Q: What chemical problem does this site on a bacterial ArsR family transcriptional regulator pose for a nanobody?

A: Greasy helical patches lie among arginines and flexible loops, so a binder must cover nonpolar surface while accommodating positive charge. All structures and effects here are computed, and none has been confirmed by experiment.

Q: The target is: MMSHEGELYRQHVRLSLLRCLVKAADYSLNDSILCDMLRAVRFSVTRDQVRGELYWLAEQGLLRIETYDTITVAVLTERGQDVAIGTASHPGIKRPSAR

The starting nanobody is: QVQLVESGGGLVQAGGSLRLSCAASGRTFGIYLMAWFRQAPGKEREFVAAVDWLGFTDYADSVKGRFTISRDNAKNTVFLQMNSLKPEDTAVYYCAALRGFPFYLDEDDFDYWGQGTQVTVSS

Modelled complex:
Amino acid sequence: MMSHEGELYRQHVRLSLLRCLVKAADYSLNDSILCDMLRAVRFSVTRDQVRGELYWLAEQGLLRIETYDTITVAVLTERGQDVAIGTASHPGIKRPSAR
Amino acid sequence: QVQLVESGGGLVQAGGSLRLSCAASGRTFGIYLMAWFRQAPGKEREFVAAVDWLGFTDYADSVKGRFTISRDNAKNTVFLQMNSLKPEDTAVYYCAALRGFPFYLDEDDFDYWGQGTQVTVSS
């Protein structure tokens, strides 16, 4: 996972997280639900890894974090919405349109 | 296990349109990424279009703007609307399904394949 392919994998995880959020009510989901959704399509991720990516995405201004004991809630920003649907790009996130 | 059956192929004049259908049977259709590939005589199978489990689409550059992929989860069906057809679009078109993410959108990513339907575009 330390290779170019490992970085590409993380970019896919990040895109999938944003896309799940853009389809969610109020653009909001918690880390447990997001982990379940990604695992349903065979992403090999743990809840800790999902939470780590959510914090990274928050540092990029693509979502906001609300923390409740053991649960991390992600809320998509407008910039995060634009990246999820492909009207904006980010170098750490897989480009969603035809590429 | 998923079985895929394509239909809607045929002979059409250049500039014309065709709509391909792919009926899926078996397990939960809604969590699969569905795609169309095509293979012209003497060439390798190539990616055409995909629609993921959330409804997001991807297209090969050669068909972008002319082809539209869509899915109807209630009917377990994926479609390919092909407009402004060119002789270069002549190929056997294959429906494919993947439970997972498509790392490179090539044929090695996909688990299930239909038998194909012939599309022939005459000049």
């Amino acid at each position: 996972m330390m290779s170019h392919e490992g970085e590409l994998y993380r970019q896919h995880v990040r895109l999938s997280l944003l896309r799940c959020l853009v389809k969610a009510a109020d653009y909001s989901l918690n880390d447990s639900i997001l982990c379940d959704m990604l695992r349903a399509v065979r992403f090999s991720v743990t809840r800790d890894q999902v939470r780590g990516e959510l914090y990274w995405l928050a540092e990029q201004g693509l979502l906001r974090i609300e923390t409740y004991d053991t649960i991390t809630v992600a809320v998509l920003t407008e910039r995060g919405q634009d990246v999820a649907i492909g009207t904006a790009s980010h170098p750490g996130i897989k480009r969603p349109s035809a590429r | 296990q998923v079985q895929l059956v394509e239909s809607g192929g045929g002979l059409v004049q250049a500039g014309g349109s065709l709509r391909l259908s792919c009926a899926a049977s078996g397990r939960t259709f809604g969590i699969y990424l569905m795609a169309w590939f095509r293979q012209a005589p003497g060439k390798e199978r190539e990616f055409v279009a995909a629609v993921d489990w959330l409804g997001f689409t991807d297209y090969a550059d050669s068909v972008k703007g002319r082809f539209t992929i869509s899915r109807d989860n209630a009917k377990n069906t994926v479609f390919l609307q092909m407009n402004s057809l060119k002789p270069e679009d002549t190929a056997v078109y294959y429906c494919a399904a993947l439970r997972g993410f498509p790392f490179y959108l090539d044929e090695d990513d996909f688990d299930y394949w239909g038998q194909g339907t012939q599309v022939t575009v005459s000049s």

With each chain numbered sequentially, how do they meet?

A: The binder's CDR2 loop lies against target R19 and nearby helical residues, while CDR3 reaches target Y9, R42 and F43.

Q: In the opening round, is the binder with F56Y+F101Y predicted to hold on as well as before?

A: No, far less well, with no reliable pose. F56 lies against target R19, V22, K23 and I85, and F101 against target Y9, H12 and F43. Burying a hydroxyl at either spot may be costly.

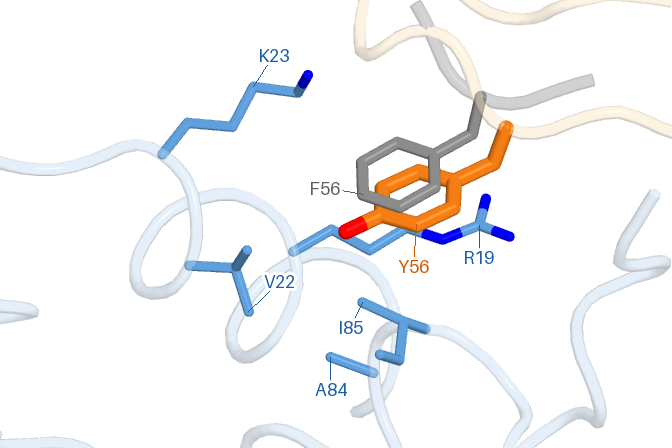
F56Y beside target R19, V22, K23 and I85, with the old side chain gray, the new one orange and target residues blue. Dashes in these pictures mark polar contacts in a single prediction; the text follows the consensus of the predictions, so the two can differ.

Q: Does D52Q+R99L enhance predicted binding?

A: No, it reduces it sharply, leaving the placement uncertain. Binder D52 forms a salt bridge with target R19, and binder R99 hydrogen-bonds to the backbone of target A40. Glutamine lacks the charge for the former, and leucine's side chain cannot supply the latter.

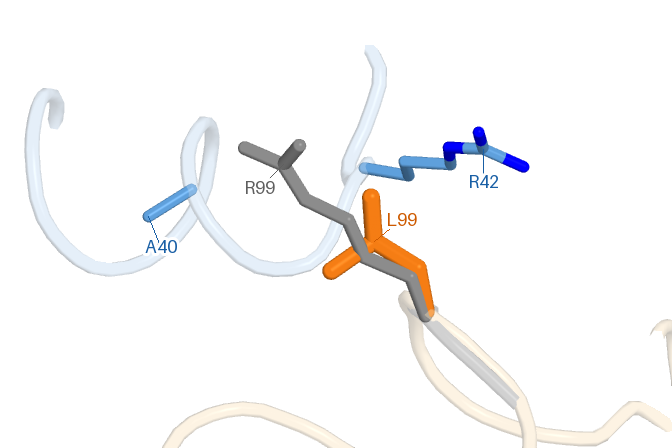
R99L laid onto the earlier pose, near target A40 and R42.

Q: Before I order F103L+D111L, is it expected to hurt binding?

A: Yes, predicted binding suffers. L103 keeps phenylalanine's contacts with target L8 and Y9 and adds a backbone hydrogen bond to target H12. However, D111's salt bridge to target R42 disappears and binder F101 leaves target Y9, which may outweigh that gain.

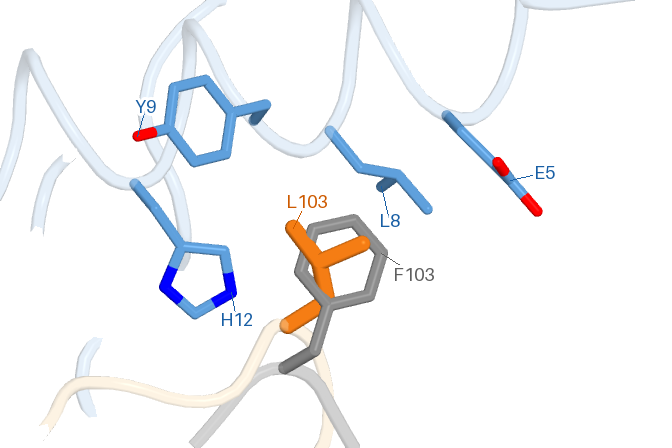
F103L near target L8, Y9 and H12.

Q: Does L54F+G100N keep its modelled grip?

A: No, it is far weaker, and no trustworthy pose emerges. L54 rests on target R19 and C20, while G100 grazes target V41 and R42. Either larger side chain could crowd the interface.

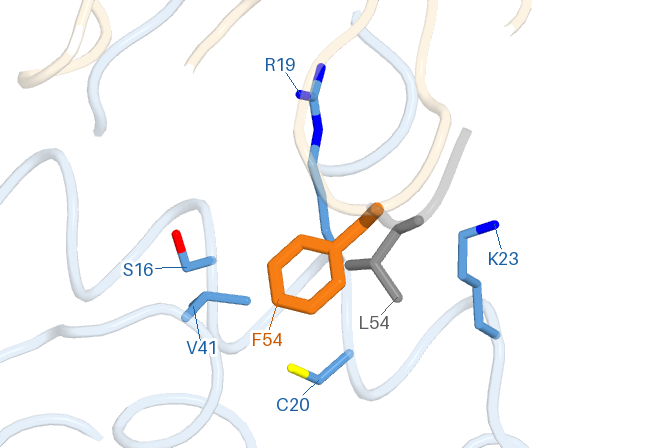
L54F near target R19, C20 and K23.

Q: Does F56W+Y59E improve predicted binding?

A: No, it reduces it. Tryptophan retains target R19, V22 and I85 but loses K23, and E59 gives up tyrosine's light touch on target A98. The larger ring may fit less neatly, though either change could be responsible.

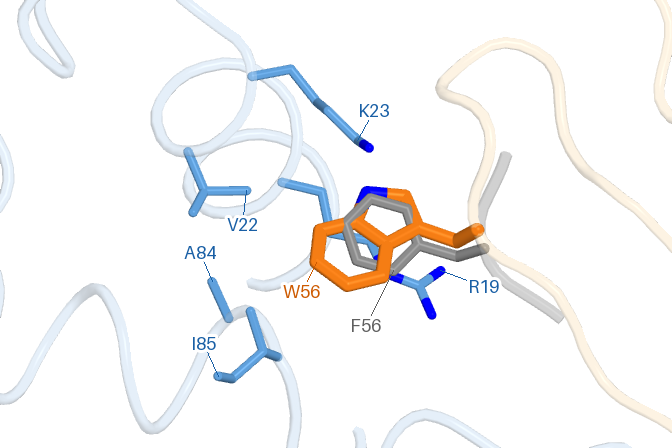
F56W beside target R19, V22, K23 and I85.

Q: Would F101P+L105F hurt binding in the model?

A: No, it actually helps and becomes the running best. Position 101 trades target Y9 and H12 for R42 while keeping F43. Where L105 had no stable contact, F105 lies on target P96 and S97, and binder residues 103 and 105 both hydrogen-bond to S97 backbone to backbone. Proline may stiffen CDR3 while phenylalanine engages the target's tail, but their contributions cannot be separated.

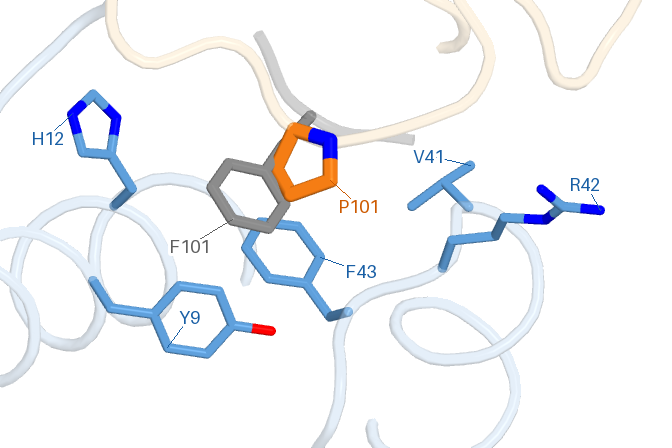
F101P near target Y9, H12, R42 and F43.

Q: Building on that, is T57A+F103I predicted to hold on as well?

A: No, less well. A57 keeps a backbone hydrogen bond to target R95. I103 keeps its bond to target S97 but exchanges target Y9 and H12 for L8, and binder F56 loses target I85. A branched side chain may suit those target rings less than a flat one.

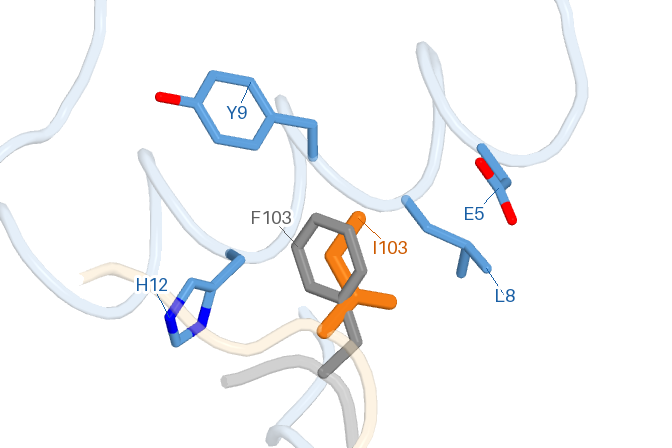
F103I near target L8, Y9 and H12.

Q: Does G100E+F103Y enhance computed binding?

A: No, it falls steeply, without a dependable pose. Position 100 borders target R42, which might attract glutamate, but may lack room for it. Tyrosine also brings a hydroxyl to the contact with target Y9 and H12, so the cause is unresolved.

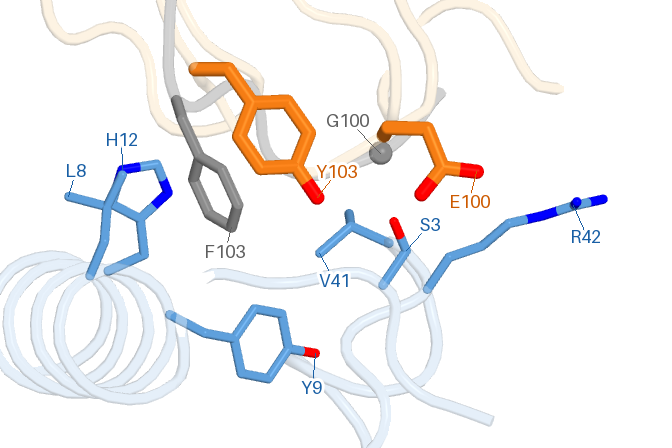
G100E and F103Y with target Y9, H12, V41 and R42.

Q: Before I order I31F+W53V, is it expected to hurt?

A: Yes, predicted binding suffers badly, and the pose is unreliable. W53 covers target V41, which the much smaller valine may not reach. I31 only brushes target A40 and V41, where a ring might intrude.

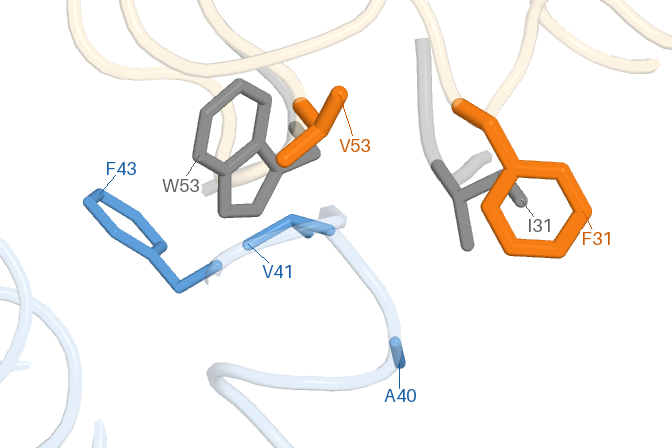
I31F and W53V near target A40, V41 and F43.

Q: Does L98V+D109Y hold on as well in the prediction?

A: Yes, and even better, so it becomes the running best. Neither position touches the target steadily, before or after. Elsewhere, binder P102 and F103 gain target F43 and binder F105 gains target A98, while T57's bond to target R95 and P102's contact with target P96 disappear. An indirect reshaping of CDR3 is plausible.

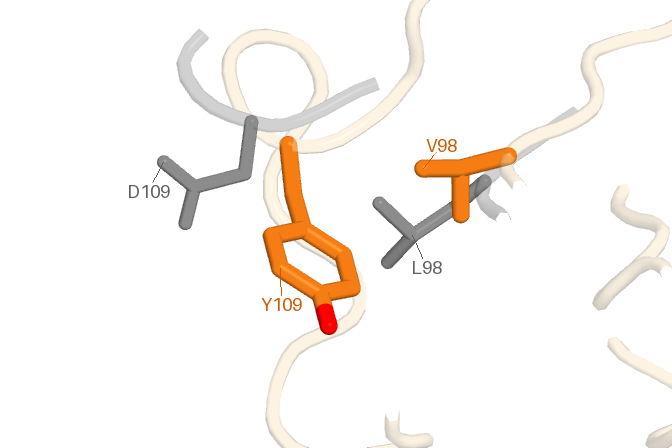
L98V and D109Y, with no target residue close enough to draw.

Q: On that design, does F29D+R99Q enhance predicted binding?

A: No, it reduces it. Position 29, previously without a stable contact, forms a salt bridge to target R42. Q99 removes a like-charge pairing with that arginine but loses the hydrogen bonds to target A40 and R42. The pose shifts, and binder F103 leaves target H12 and F43, so better charge matching apparently fails to compensate.

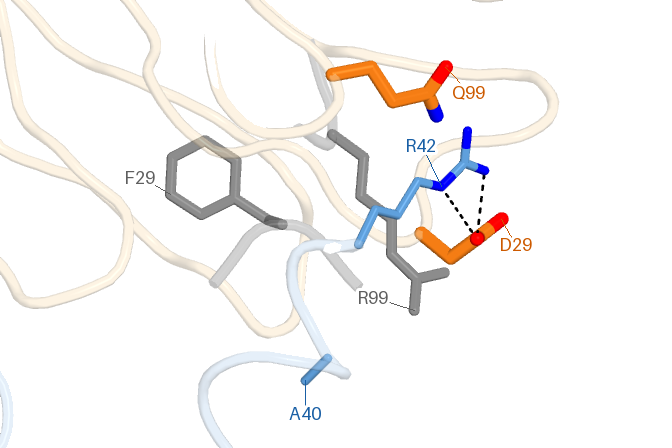
F29D and R99Q near target A40 and R42.

Q: Would P101M+D106I hurt modelled binding?

A: Yes, severely. Position 101 leaves target R42 and F43 for P96. Binder D106 makes a salt bridge and a backbone-directed hydrogen bond to the target's own R99, whereas isoleucine merely skims target A98. Both loop shape and charge pairing may suffer.

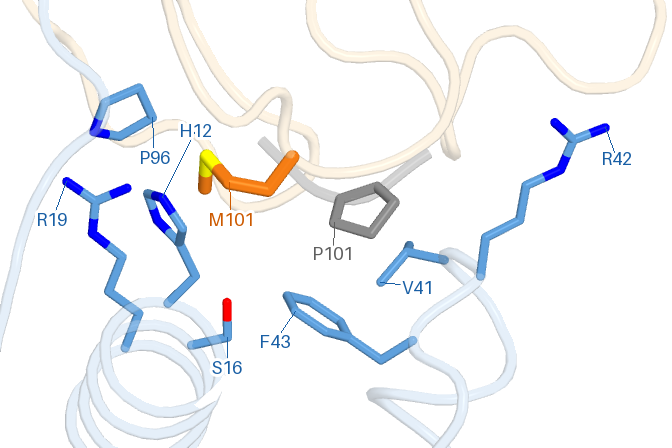
P101M near target R42, F43 and P96.

Q: Is L33A+R99Q predicted to hold on as before?

A: No, far less well. Position 33 has no lasting target contact either way. Q99 still touches target R42 but without arginine's hydrogen bonds, and binder P101 and P102 lose target R42 and F43, respectively. L33 might support the loops, though the contacts do not show this.

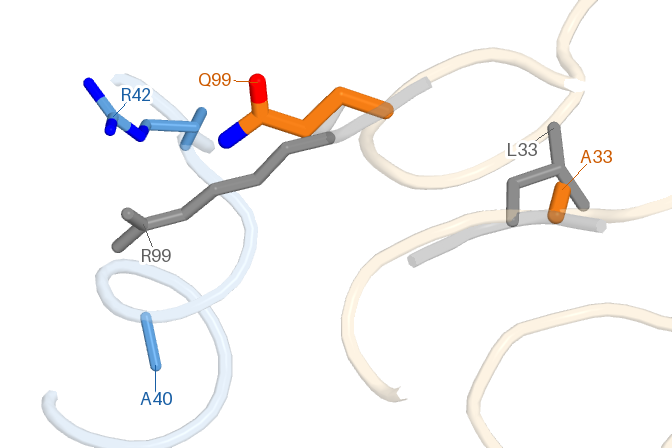
L33A and R99Q with target A40 and R42.

Q: Does R99Q+F103L strengthen predicted binding?

A: No, it weakens it greatly. Here Q99 does hydrogen-bond to target A40 and R42, and L103 keeps target Y9 and H12. Yet binder residues 102 and 103 both lose target F43, and P101 loses target R42, suggesting that hydrogen bonds alone cannot preserve the fit.

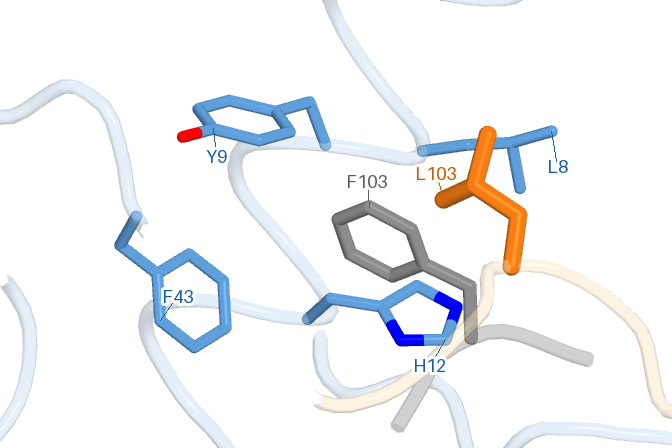
F103L near target Y9, H12 and F43.

Q: Before I order I31F+T57L, is it expected to hurt?

A: Yes, predicted binding drops heavily. F31 turns a glancing touch on target A40 and V41 into real packing, while L57 loses threonine's faint contact with target R95. Binder residues 99, 101 and 102 lose interactions with target R42 or F43, so the new ring may gain its place at CDR3's expense.

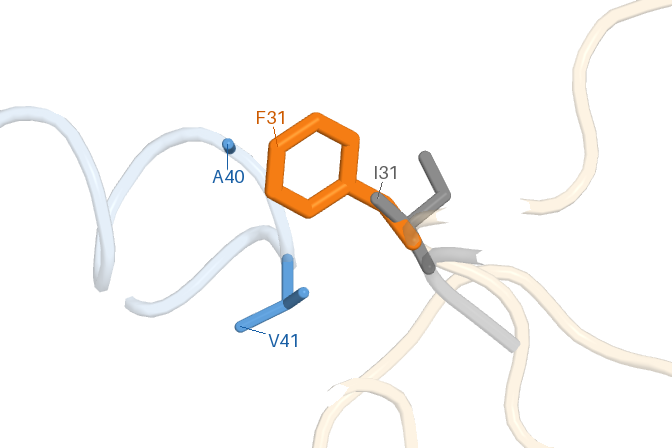
I31F beside target A40 and V41.

Q: Does F56L+F103L keep its computed grip?

A: No, it is far weaker and has no credible pose. F56 spans target R19, V22, K23 and I85, and F103 spans target Y9, H12 and F43. Leucine stays greasy but may cover too little of either patch.

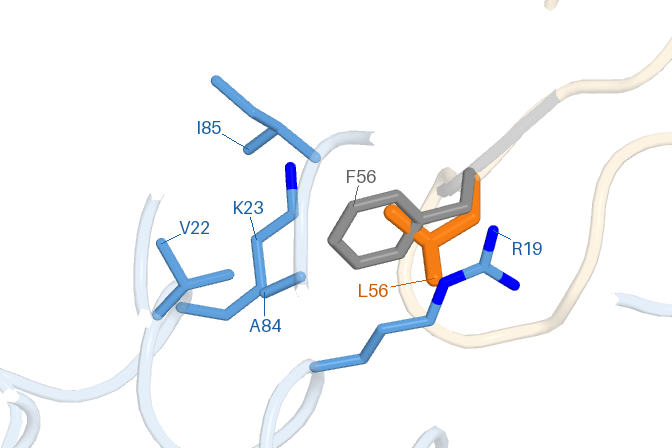
F56L laid onto the earlier pose, beside target R19, V22, K23 and I85.

Q: Which design comes out best overall?

A: The one carrying L98V+F101P+L105F+D109Y, with a confidently modelled interface and far better predicted binding than the start: QVQLVESGGGLVQAGGSLRLSCAASGRTFGIYLMAWFRQAPGKEREFVAAVDWLGFTDYADSVKGRFTISRDNAKNTVFLQMNSLKPEDTAVYYCAAVRGPPFYFDEDYFDYWGQGTQVTVSS

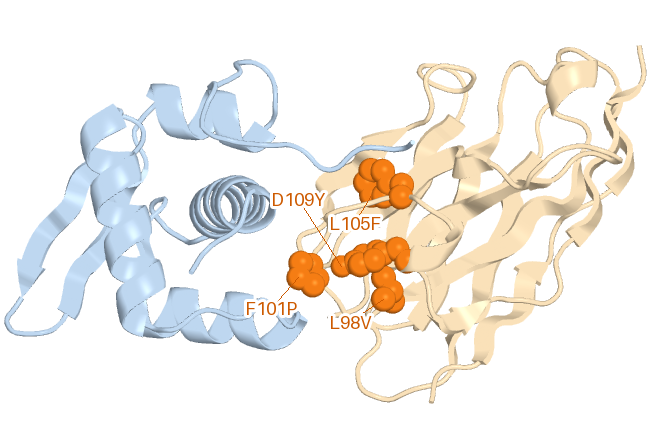
The final complex, with the target pale blue, the binder pale orange and side chains that differ from the start as orange spheres.

Q: What does this target want from a binder?

A: Every change comes paired, so single-position preferences are inferences. In CDR2, the predictions favor an acid at 52 for target R19, tryptophan at 53 on target V41, leucine at 54 on target R19 and C20, and phenylalanine at 56 reaching target V22 and I85. Binder D58 also pairs with target R95.

In CDR3, they favor arginine at 99 bonding to target A40 and R42 despite the like charge, glycine at 100, prolines at 101 and 102 against target F43, and phenylalanine at 103 across target Y9, H12 and F43. Binder F105 and D106 suit the target's tail, offering a ring for P96 through A98 and an acid for its R99, while V98 and Y109 may help indirectly.

The predictions argue against replacing the phenylalanines at 56 and 103, adding bulk at 31, 54 or 100, removing salt bridges, or gaining a new contact at the cost of CDR3's fit around target R42 and F43.